The target is an HTH hxlR-type domain-containing protein from Segatella buccae.

Target sequence: MVTAPNLSKCPIRNVLSRICRPDTLWVLHLLEAHGEATLHDFGKWMEGVSYEDMENAVRSLAEDRIIGLDTRGKYSLTDTGRSFLPPMRALEKWCEKQIEE

Starting nanobody, numbered sequentially along the chain: EVQLVESGGGLVQPGGSLRLSCAASGFTFSDAWMSWVRQAPGKGLEWIGRIDDDGYTKYNPSLKSLVTISRDNSKNTLYLQMNSLRAEDTATYYCAKNLIKLYFASNPLKILDYWGQGTTVTVSS

Predicted structure:
């Protein structure tokens, strides 16, 4: 299981398969942009994604401690989640460059 | 307060070239991703392209051969170079700041939060 304490021990394929899904990455980008969000906020922002799929993405990230939930019902990136953004963005850029060619 | 001010629009003959500028203030321009968008009279918004903080660009495939986006971080200025202009390129051109830093946005217009007032380009003989 990929969790914040266990990320350094996981094969890269397992990390990618759990975190680098379209809905999951969308949640991470939204939290980077807005700082914090409720499930209602995600529902408004994630057009074309069912409530169930959005909630599953949020729950998966919270279970892995990539995001955290506070006492006000708001989600935000953990330190582990924030540290993942630079390598994630680098991979996304690399992928875009391959498609452009 | 974030401000984006486009300039450089005007009347140009078919086949001509034009360079638009966007002066940015109220945020750290060198960290920002920026976009150009246009709207022809009576038409919807058309995303032109985006430039990331490192200068890497992505363009609308239908416009890729006609436009070049660049930035000068020392002047907090975004540029759009347009060449071989046609009457159908007549539009209001907007500078916009990306809210969400996404390389694979399915709707690149939905990830923009601040827009300039636009500058009008008319291509006519």
């Amino acid at each position: 299981m990929v969790t914040a304490p266990n990320l350094s021990k996981c094969p890269i394929r397992n990390v990618l398969s759990r975190i680098c899904r379209p809905d999951t990455l969308w949640v991470l980008h939204l939290l980077e942009a807005h700082g914090e969000a409720t499930l209602h906020d995600f529902g408004k922002w994630m057009e074309g994604v069912s409530y169930e799929d959005m909630e599953n993405a949020v729950r998966s990230l919270a279970e892995d401690r990539i995001i955290g939930l506070d006492t006000r019902g708001k989600y935000s990136l953990t330190d582990t989640g924030r540290s993942f953004l630079p390598p994630m963005r680098a991979l996304e850029k690399w992928c875009e460059k391959q498609i452009e060619e | 307060e974030v401000q984006l001010v486009e300039s450089g629009g005007g009347l140009v003959q078919p086949g001509g070239s034009l360079r638009l500028s966007c002066a940015a203030s109220g945020f750290t321009f060198s960290d920002a991703w920026m976009s150009w968008v246009r709207q022809a009279p009576g038409k919807g918004l058309e995303w032109i392209g985006r430039i990331d903080d490192d200068g890497y660009t992505k363009y609308n495939p239908s416009l890729k051969s006609l436009v070049t986006i660049s930035r000068d971080n020392s002047k907090n200025t975004l540029y759009l170079q347009m060449n071989s202009l046609r009457a159908e390129d007549t539009a209001t051109y907007y500078c916009a700041k990306n809210l969400i830093k996404l390389y694979f946005a399915s709707n690149p217009l939905k990830i923009l939060d601040y827009w300039g007032q636009g500058t009008t380009v008319t291509v006519s003989s």

Every structure and outcome here comes from computer prediction, and none was measured.

The first mutant carried L102Q in the binder's CDR3 loop, where Leu102 rested against the target's His29. Should this swap be made, the model predicted, recognition of the target would improve. Gln102 kept the His29 contact, while binder Tyr56 and the backbone of binder Phe104 gained hydrogen bonds to target Glu96. A polar side chain may suit this spot better and help the loop settle. The mutant became the template, the best design so far and the base for further swaps.

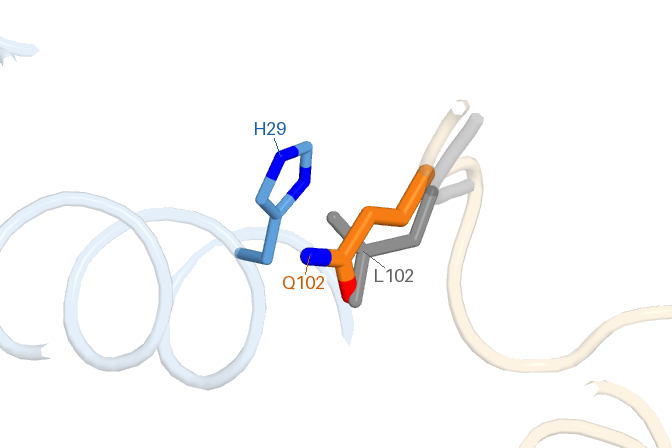
L102Q beside target His29, with the old side chain in gray, the new one in orange and the target residue in blue. Here and below, any dashes link polar atoms that lie close in one sampled model; some don't hold up in repeat predictions, and the text doesn't count them.

Next came W33F, Y56F, K58R and Q102F. In the template, Trp33 touched target Arg89, Tyr56 lay against target Lys93, Glu96 and Lys97, Lys58 reached target Glu96 and Glu100, and Gln102 met target His29. With these swaps, the modelled binder appeared to bind less tightly. Its pose shifted, with Arg58 forming salt bridges to target Glu96 and Glu101, and Phe102 spreading onto target Leu25, Trp26 and Glu92. However, Phe33 made no lasting contact, and binder Lys101 lost its backbone hydrogen bonds. The new contacts apparently did not repay the losses, and the template stayed.

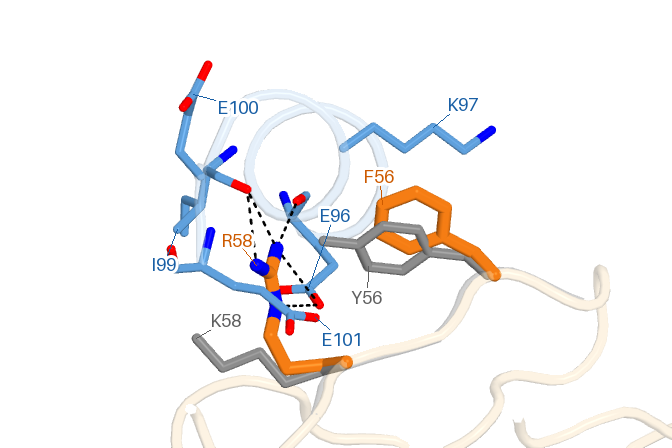
K58R and Y56F near target Glu96, Lys97, Glu100 and Glu101, with the old binder laid onto the new pose.

K101Q and Y103E changed two CDR3 residues. The backbone of Lys101 hydrogen-bonded to target His29 and Arg89, while Tyr103 lay across target Arg89, Glu92, Lys93 and Glu96. Per the model, the pair probably impaired recognition severely, and it was dropped. No reliable binding pose emerged. One plausible cause is that Y103E replaced a broad ring with a negative charge beside two target glutamates, though neither swap was tested alone.

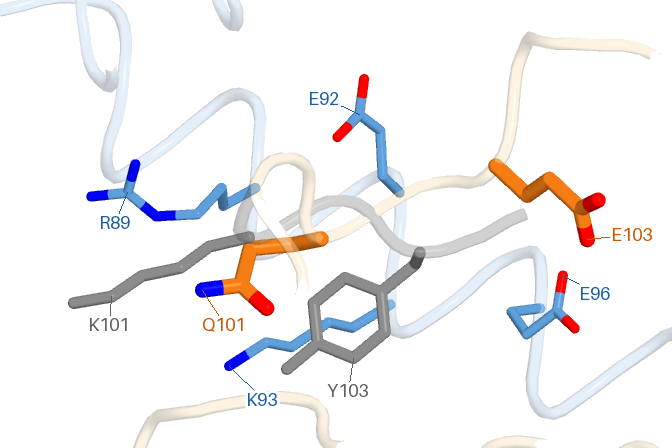
K101Q and Y103E with target Arg89, Glu92, Lys93 and Glu96.

Another mutant combined Y56Q, K58R, K110T and I111A. Binder Tyr56 covered target Lys93 and Lys97 and hydrogen-bonded to Glu96. Binder Lys58 and Lys110 formed salt bridges with target Glu100 and Glu47 respectively, and Ile111 had no regular partner. Set against the template, this combination outperformed it in the prediction and took its place. Gln56 hydrogen-bonded to both target Glu96 and the backbone of Lys93, Arg58 paired with Glu96, and binder Ser106 reached target Trp26. Neither Thr110 nor Ala111 held on to the target. Glutamine's ability to both donate and accept hydrogen bonds may have helped, but the credit belongs to the set.

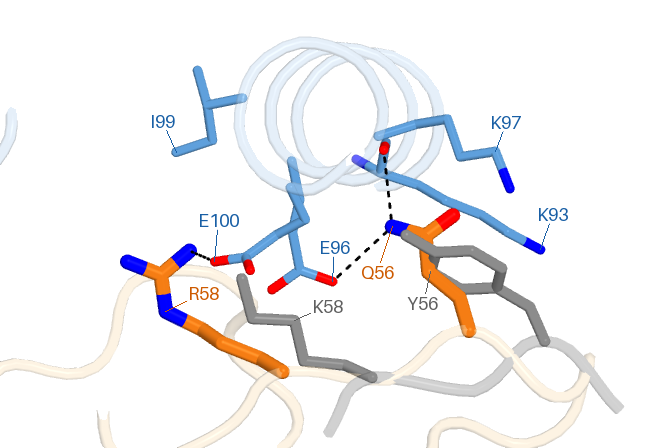
Y56Q and K58R with target Lys93, Glu96, Lys97, Ile99 and Glu100.

R50F, D52K, L99D and S106T followed. Binder Arg50 and Asp52 made salt bridges to target Glu96 and Lys93, while Leu99 and Ser106 touched target Ala33 and Trp26. Should all four be made, the prediction ran, recognition would deteriorate sharply. The model could not place this binder with confidence, and the template was kept. Charge is a likely culprit, since phenylalanine cannot form a salt bridge and Lys52 would face another lysine on the target.

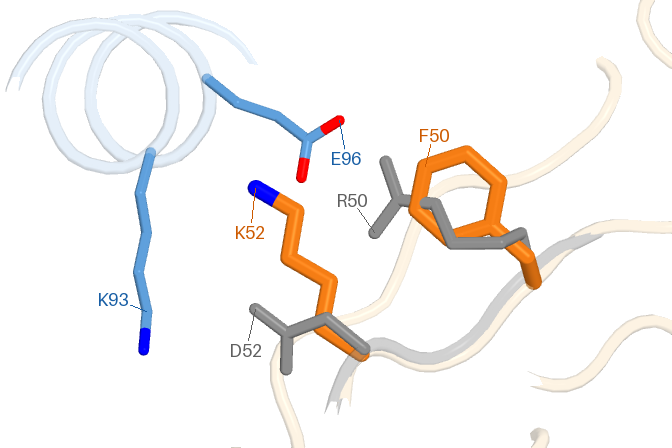
D52K and R50F near target Lys93 and Glu96, with the mutant laid onto the earlier design's pose.

Q56I was then paired with K101R. Gln56 hydrogen-bonded to target Lys93 and Glu96, and the backbone of Lys101 to target His29. With both swaps, the binder appeared in the model to bind far less tightly, so neither was kept. There was no trustworthy pose to inspect. Isoleucine cannot make glutamine's side-chain hydrogen bonds, although the larger arginine could also have disturbed CDR3.

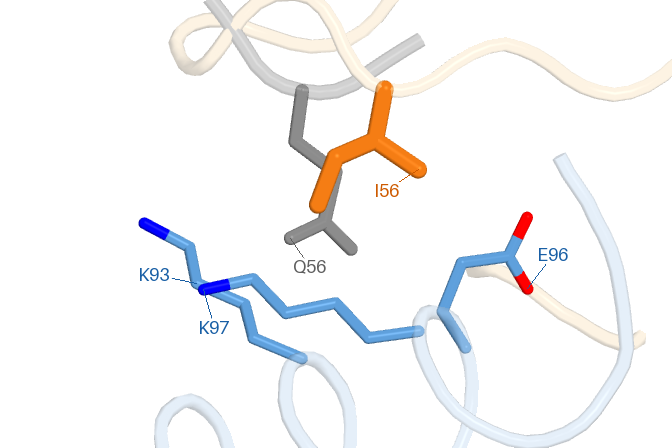
Q56I with target Lys93, Glu96 and Lys97.

F104L altered a single CDR3 residue, whose ring sat among target Glu92, Cys95, Glu96 and Ile99. Per the model, this swap probably did great harm to recognition. No convincing complex formed, and Phe104 stayed. Leucine is also hydrophobic, so the result suggests that this patch needs the size or flat shape of the ring as well.

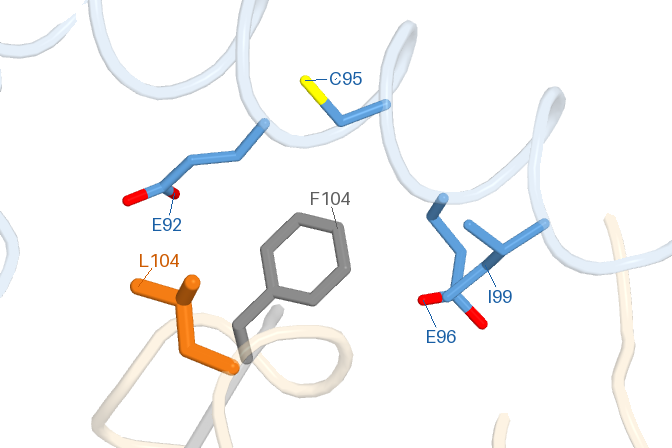
F104L among target Glu92, Cys95, Glu96 and Ile99.

Q102L and T110K restored two starting residues. Gln102 leaned on target His29, whereas Thr110 had no stable contact. In the computed comparison, this mutant fell far below the template and was set aside. Its pose was too uncertain for contacts to explain why. Both residues had been compatible with a defined pose in the starting binder, which suggests that their effect depends on the surrounding sequence.

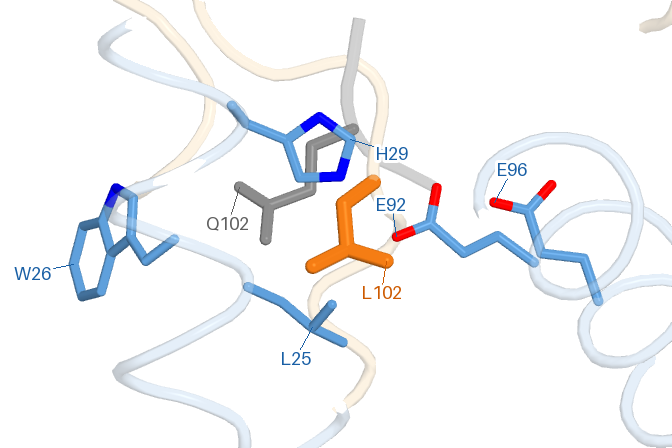
Q102L with target Leu25, Trp26, His29, Glu92 and Glu96.

The next pair was R58K and A105L. Arg58 in CDR2 formed a salt bridge with target Glu96, and Ala105 in CDR3 had no consistent contact. Should these swaps be made, recognition was expected to improve. Lys58 still touched Glu96 but made its salt bridge to target Glu100, and Leu105 took over from binder Ser106 against target Trp26. A larger hydrophobic side chain on the tryptophan, a better spread of charge pairs, or both could explain the gain. This mutant became the template.

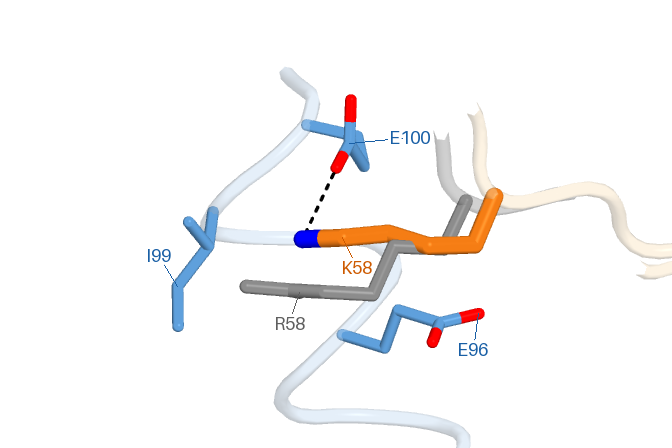
R58K with target Glu96, Ile99 and Glu100.

S106G removed a CDR3 side chain that now only grazed target Trp26. With glycine there, the binder appeared to bind less tightly in the prediction, so serine stayed. Gly106 had no dependable contact. Farther away, binder Asp54 stopped packing against target Lys93, and the framework residue Lys64 lost its salt bridge to target Glu100. Glycine may have loosened the loop enough to alter how the binder sat.

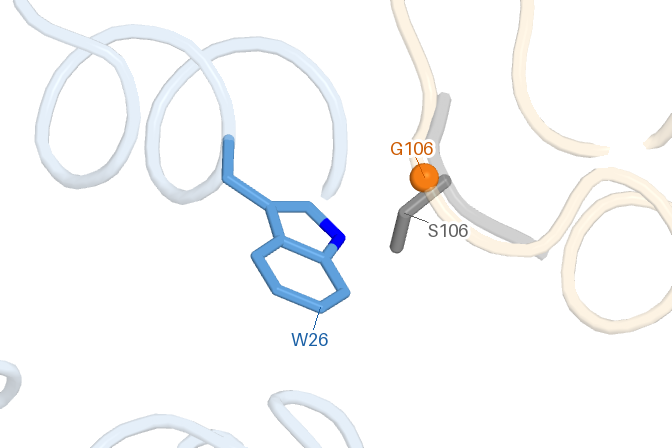
S106G beside target Trp26.

Q102L was then tried alone, replacing the binder glutamine that lay against target His29. Per the model, it probably weakened recognition greatly, and the template was unchanged. Leu102 touched both His29 and target Trp26, but binder Lys58 lost its salt bridge to target Glu100. The local contacts do not explain so large a drop. Still, single swaps in both directions now agreed that the model preferred glutamine to leucine here.

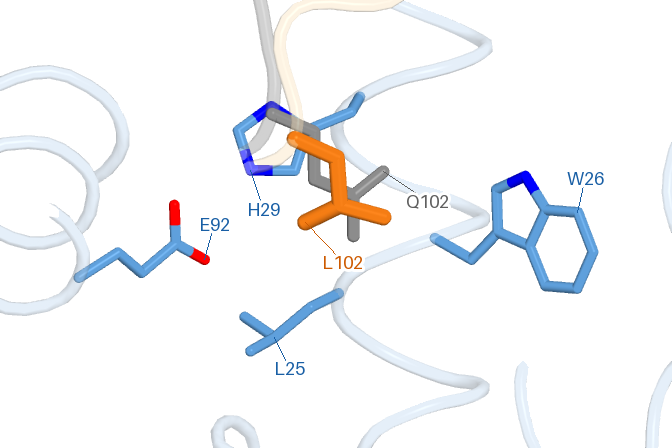
Q102L with target Leu25, Trp26, His29 and Glu92.

Q56W and L105I came next. Gln56 made hydrogen bonds to target Glu96 and the Lys93 backbone, and Leu105 rested on target Trp26. Compared with the template, the pair was predicted to underperform and was not adopted. Trp56 covered target Lys93, Glu96 and Lys97 and kept a hydrogen bond to Glu96, but not the one to the backbone. Ile105 lost hold of Trp26, perhaps because isoleucine branches closer to the main chain than leucine does. Either loss could have mattered.

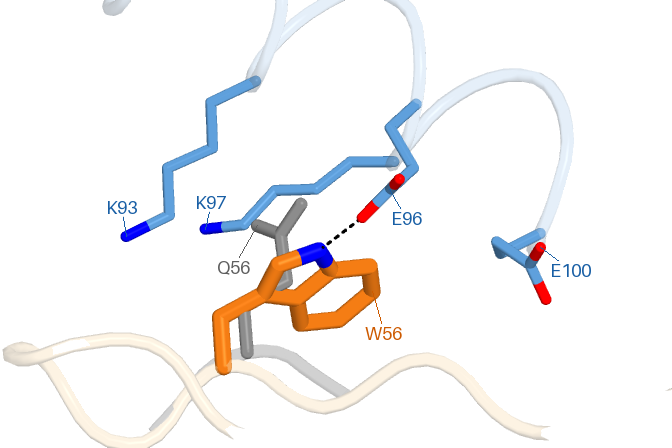
Q56W with target Lys93, Glu96, Lys97 and Glu100.

Q56F and L105F put phenylalanine at the same two binder positions, replacing the glutamine on target Lys93 and Glu96 and the leucine on target Trp26. Should both be made, the model indicated, recognition would deteriorate badly. Phe105 kept the Trp26 contact, and Phe56 lay on target Lys93, Glu96 and Lys97 without any hydrogen bond. Binder Phe104 also came away from target Glu92. Losing the polar bonds at position 56 is a plausible cause, though the bulk of Phe105 may have contributed. The template was retained.

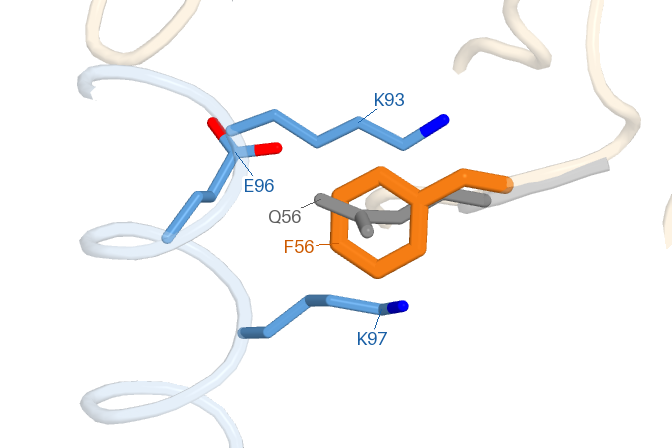
Q56F with target Lys93, Glu96 and Lys97.

R50N changed only the CDR2 arginine that paired with target Glu96. With this swap, the computed binder appeared to bind much less tightly, and Arg50 was kept. The short, neutral Asn50 made no lasting contact, and binder Gln56 lost its hydrogen bond to Glu96. Binder Lys58 switched its salt bridge from target Glu100 to Glu96. Arg50 therefore seems to anchor a network, meeting the charge of Glu96 and leaving Lys58 free to reach elsewhere.

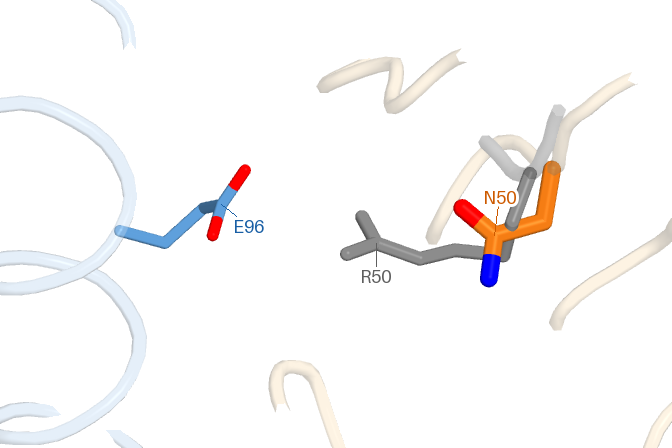
R50N beside target Glu96.

Q56W, Q102L, L105S and S106R were made together. Gln56 bonded to target Lys93 and Glu96, Gln102 met target His29, and Leu105 lay on target Trp26, which Ser106 only brushed. Per the model, the set probably impaired recognition heavily, and it was discarded. Trp56 packed without hydrogen bonds, Leu102 stayed on His29, and Arg106 reached Trp26 while Ser105 did not. Binder Arg50 also lost its salt bridge to Glu96. Q102L had been very costly alone, so the share of the other swaps is unclear.

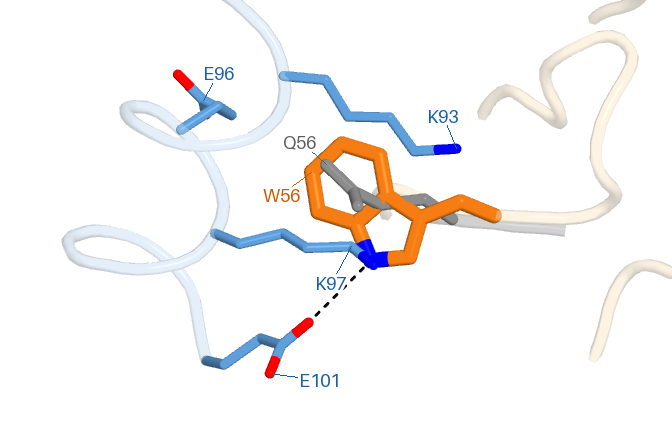
Q56W with target Lys93, Glu96, Lys97 and Glu101.

D54L and Y103T changed two binder residues that shared target Lys93. Asp54 formed a salt bridge with it, and Tyr103 covered it along with target Arg89, Glu92 and Glu96. Against the template, this mutant's predicted standing was far lower, and it went no further. The model found no dependable pose. Removing a charge pair and a broad ring together probably stripped much of the support around Lys93, though the two effects cannot be separated.

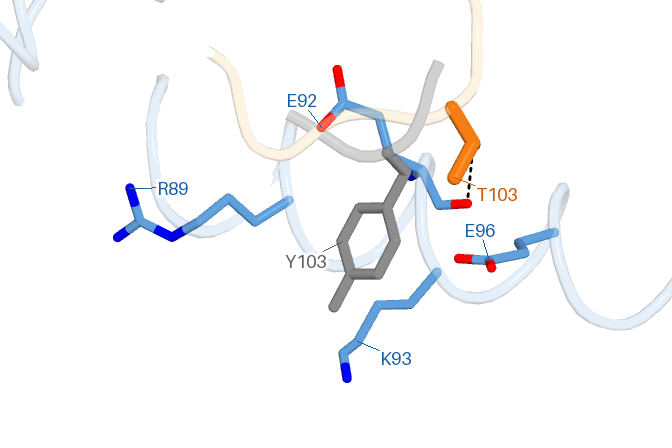
Y103T with target Arg89, Glu92, Lys93 and Glu96.

Q102G and L105I replaced the CDR3 residues resting on target His29 and Trp26 respectively. Should these swaps be made, recognition was predicted to deteriorate. Gly102 only skimmed target His29 and Glu92, Ile105 again failed to hold Trp26, and binder Lys58 lost its salt bridge to target Glu100. Thinner packing against that target helix is the likely reason, and the template stayed.

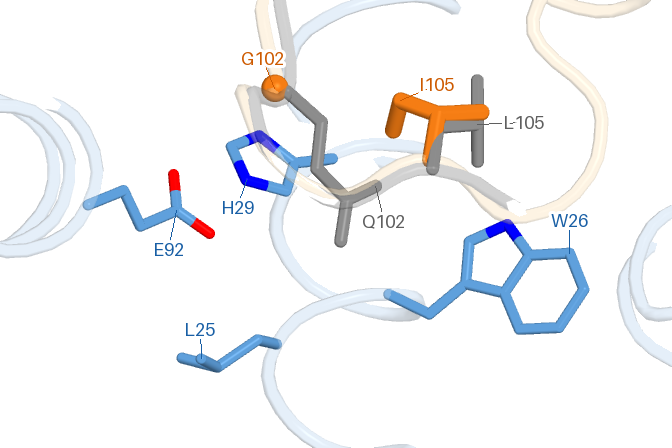
Q102G and L105I with target Leu25, Trp26, His29 and Glu92.

The best design overall was the template produced by R58K and A105L. It differed from the start by Y56Q, L102Q, A105L, K110T and I111A, with position 58 back at lysine. It was predicted to be far better than the starting nanobody, with moderate confidence in its modelled interface.

Final sequence: EVQLVESGGGLVQPGGSLRLSCAASGFTFSDAWMSWVRQAPGKGLEWIGRIDDDGQTKYNPSLKSLVTISRDNSKNTLYLQMNSLRAEDTATYYCAKNLIKQYFLSNPLTALDYWGQGTTVTVSS

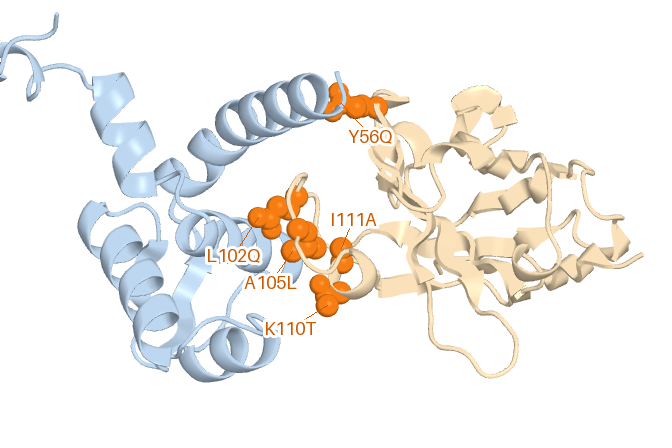
The whole final complex, with the target in pale blue, the binder in pale orange and the side chains that differ from the start as orange spheres.

For this target, the predictions favor a binder that meets the charged helix face with complementary charges and hydrogen bonds. That means binder Arg50 on target Glu96, binder Asp52 and Asp54 on target Lys93, and binder Lys58 and Lys64 on target Glu100, although only Arg50 was tested alone. Glutamine is favored at binder position 56, where it can bond to both Glu96 and the Lys93 backbone, but that evidence comes entirely from combined swaps.

In CDR3, the predictions favor aromatic rings at 103 and 104, most clearly Phe104 against target Cys95 and Ile99. They also favor glutamine at 102 beside target His29, serine over glycine at 106 and, more tentatively, leucine at 105 on target Trp26. They argue against removing or reversing the CDR2 charges, shrinking either ring, or trading the two glutamines for hydrophobic residues, even ones that touch more of the target.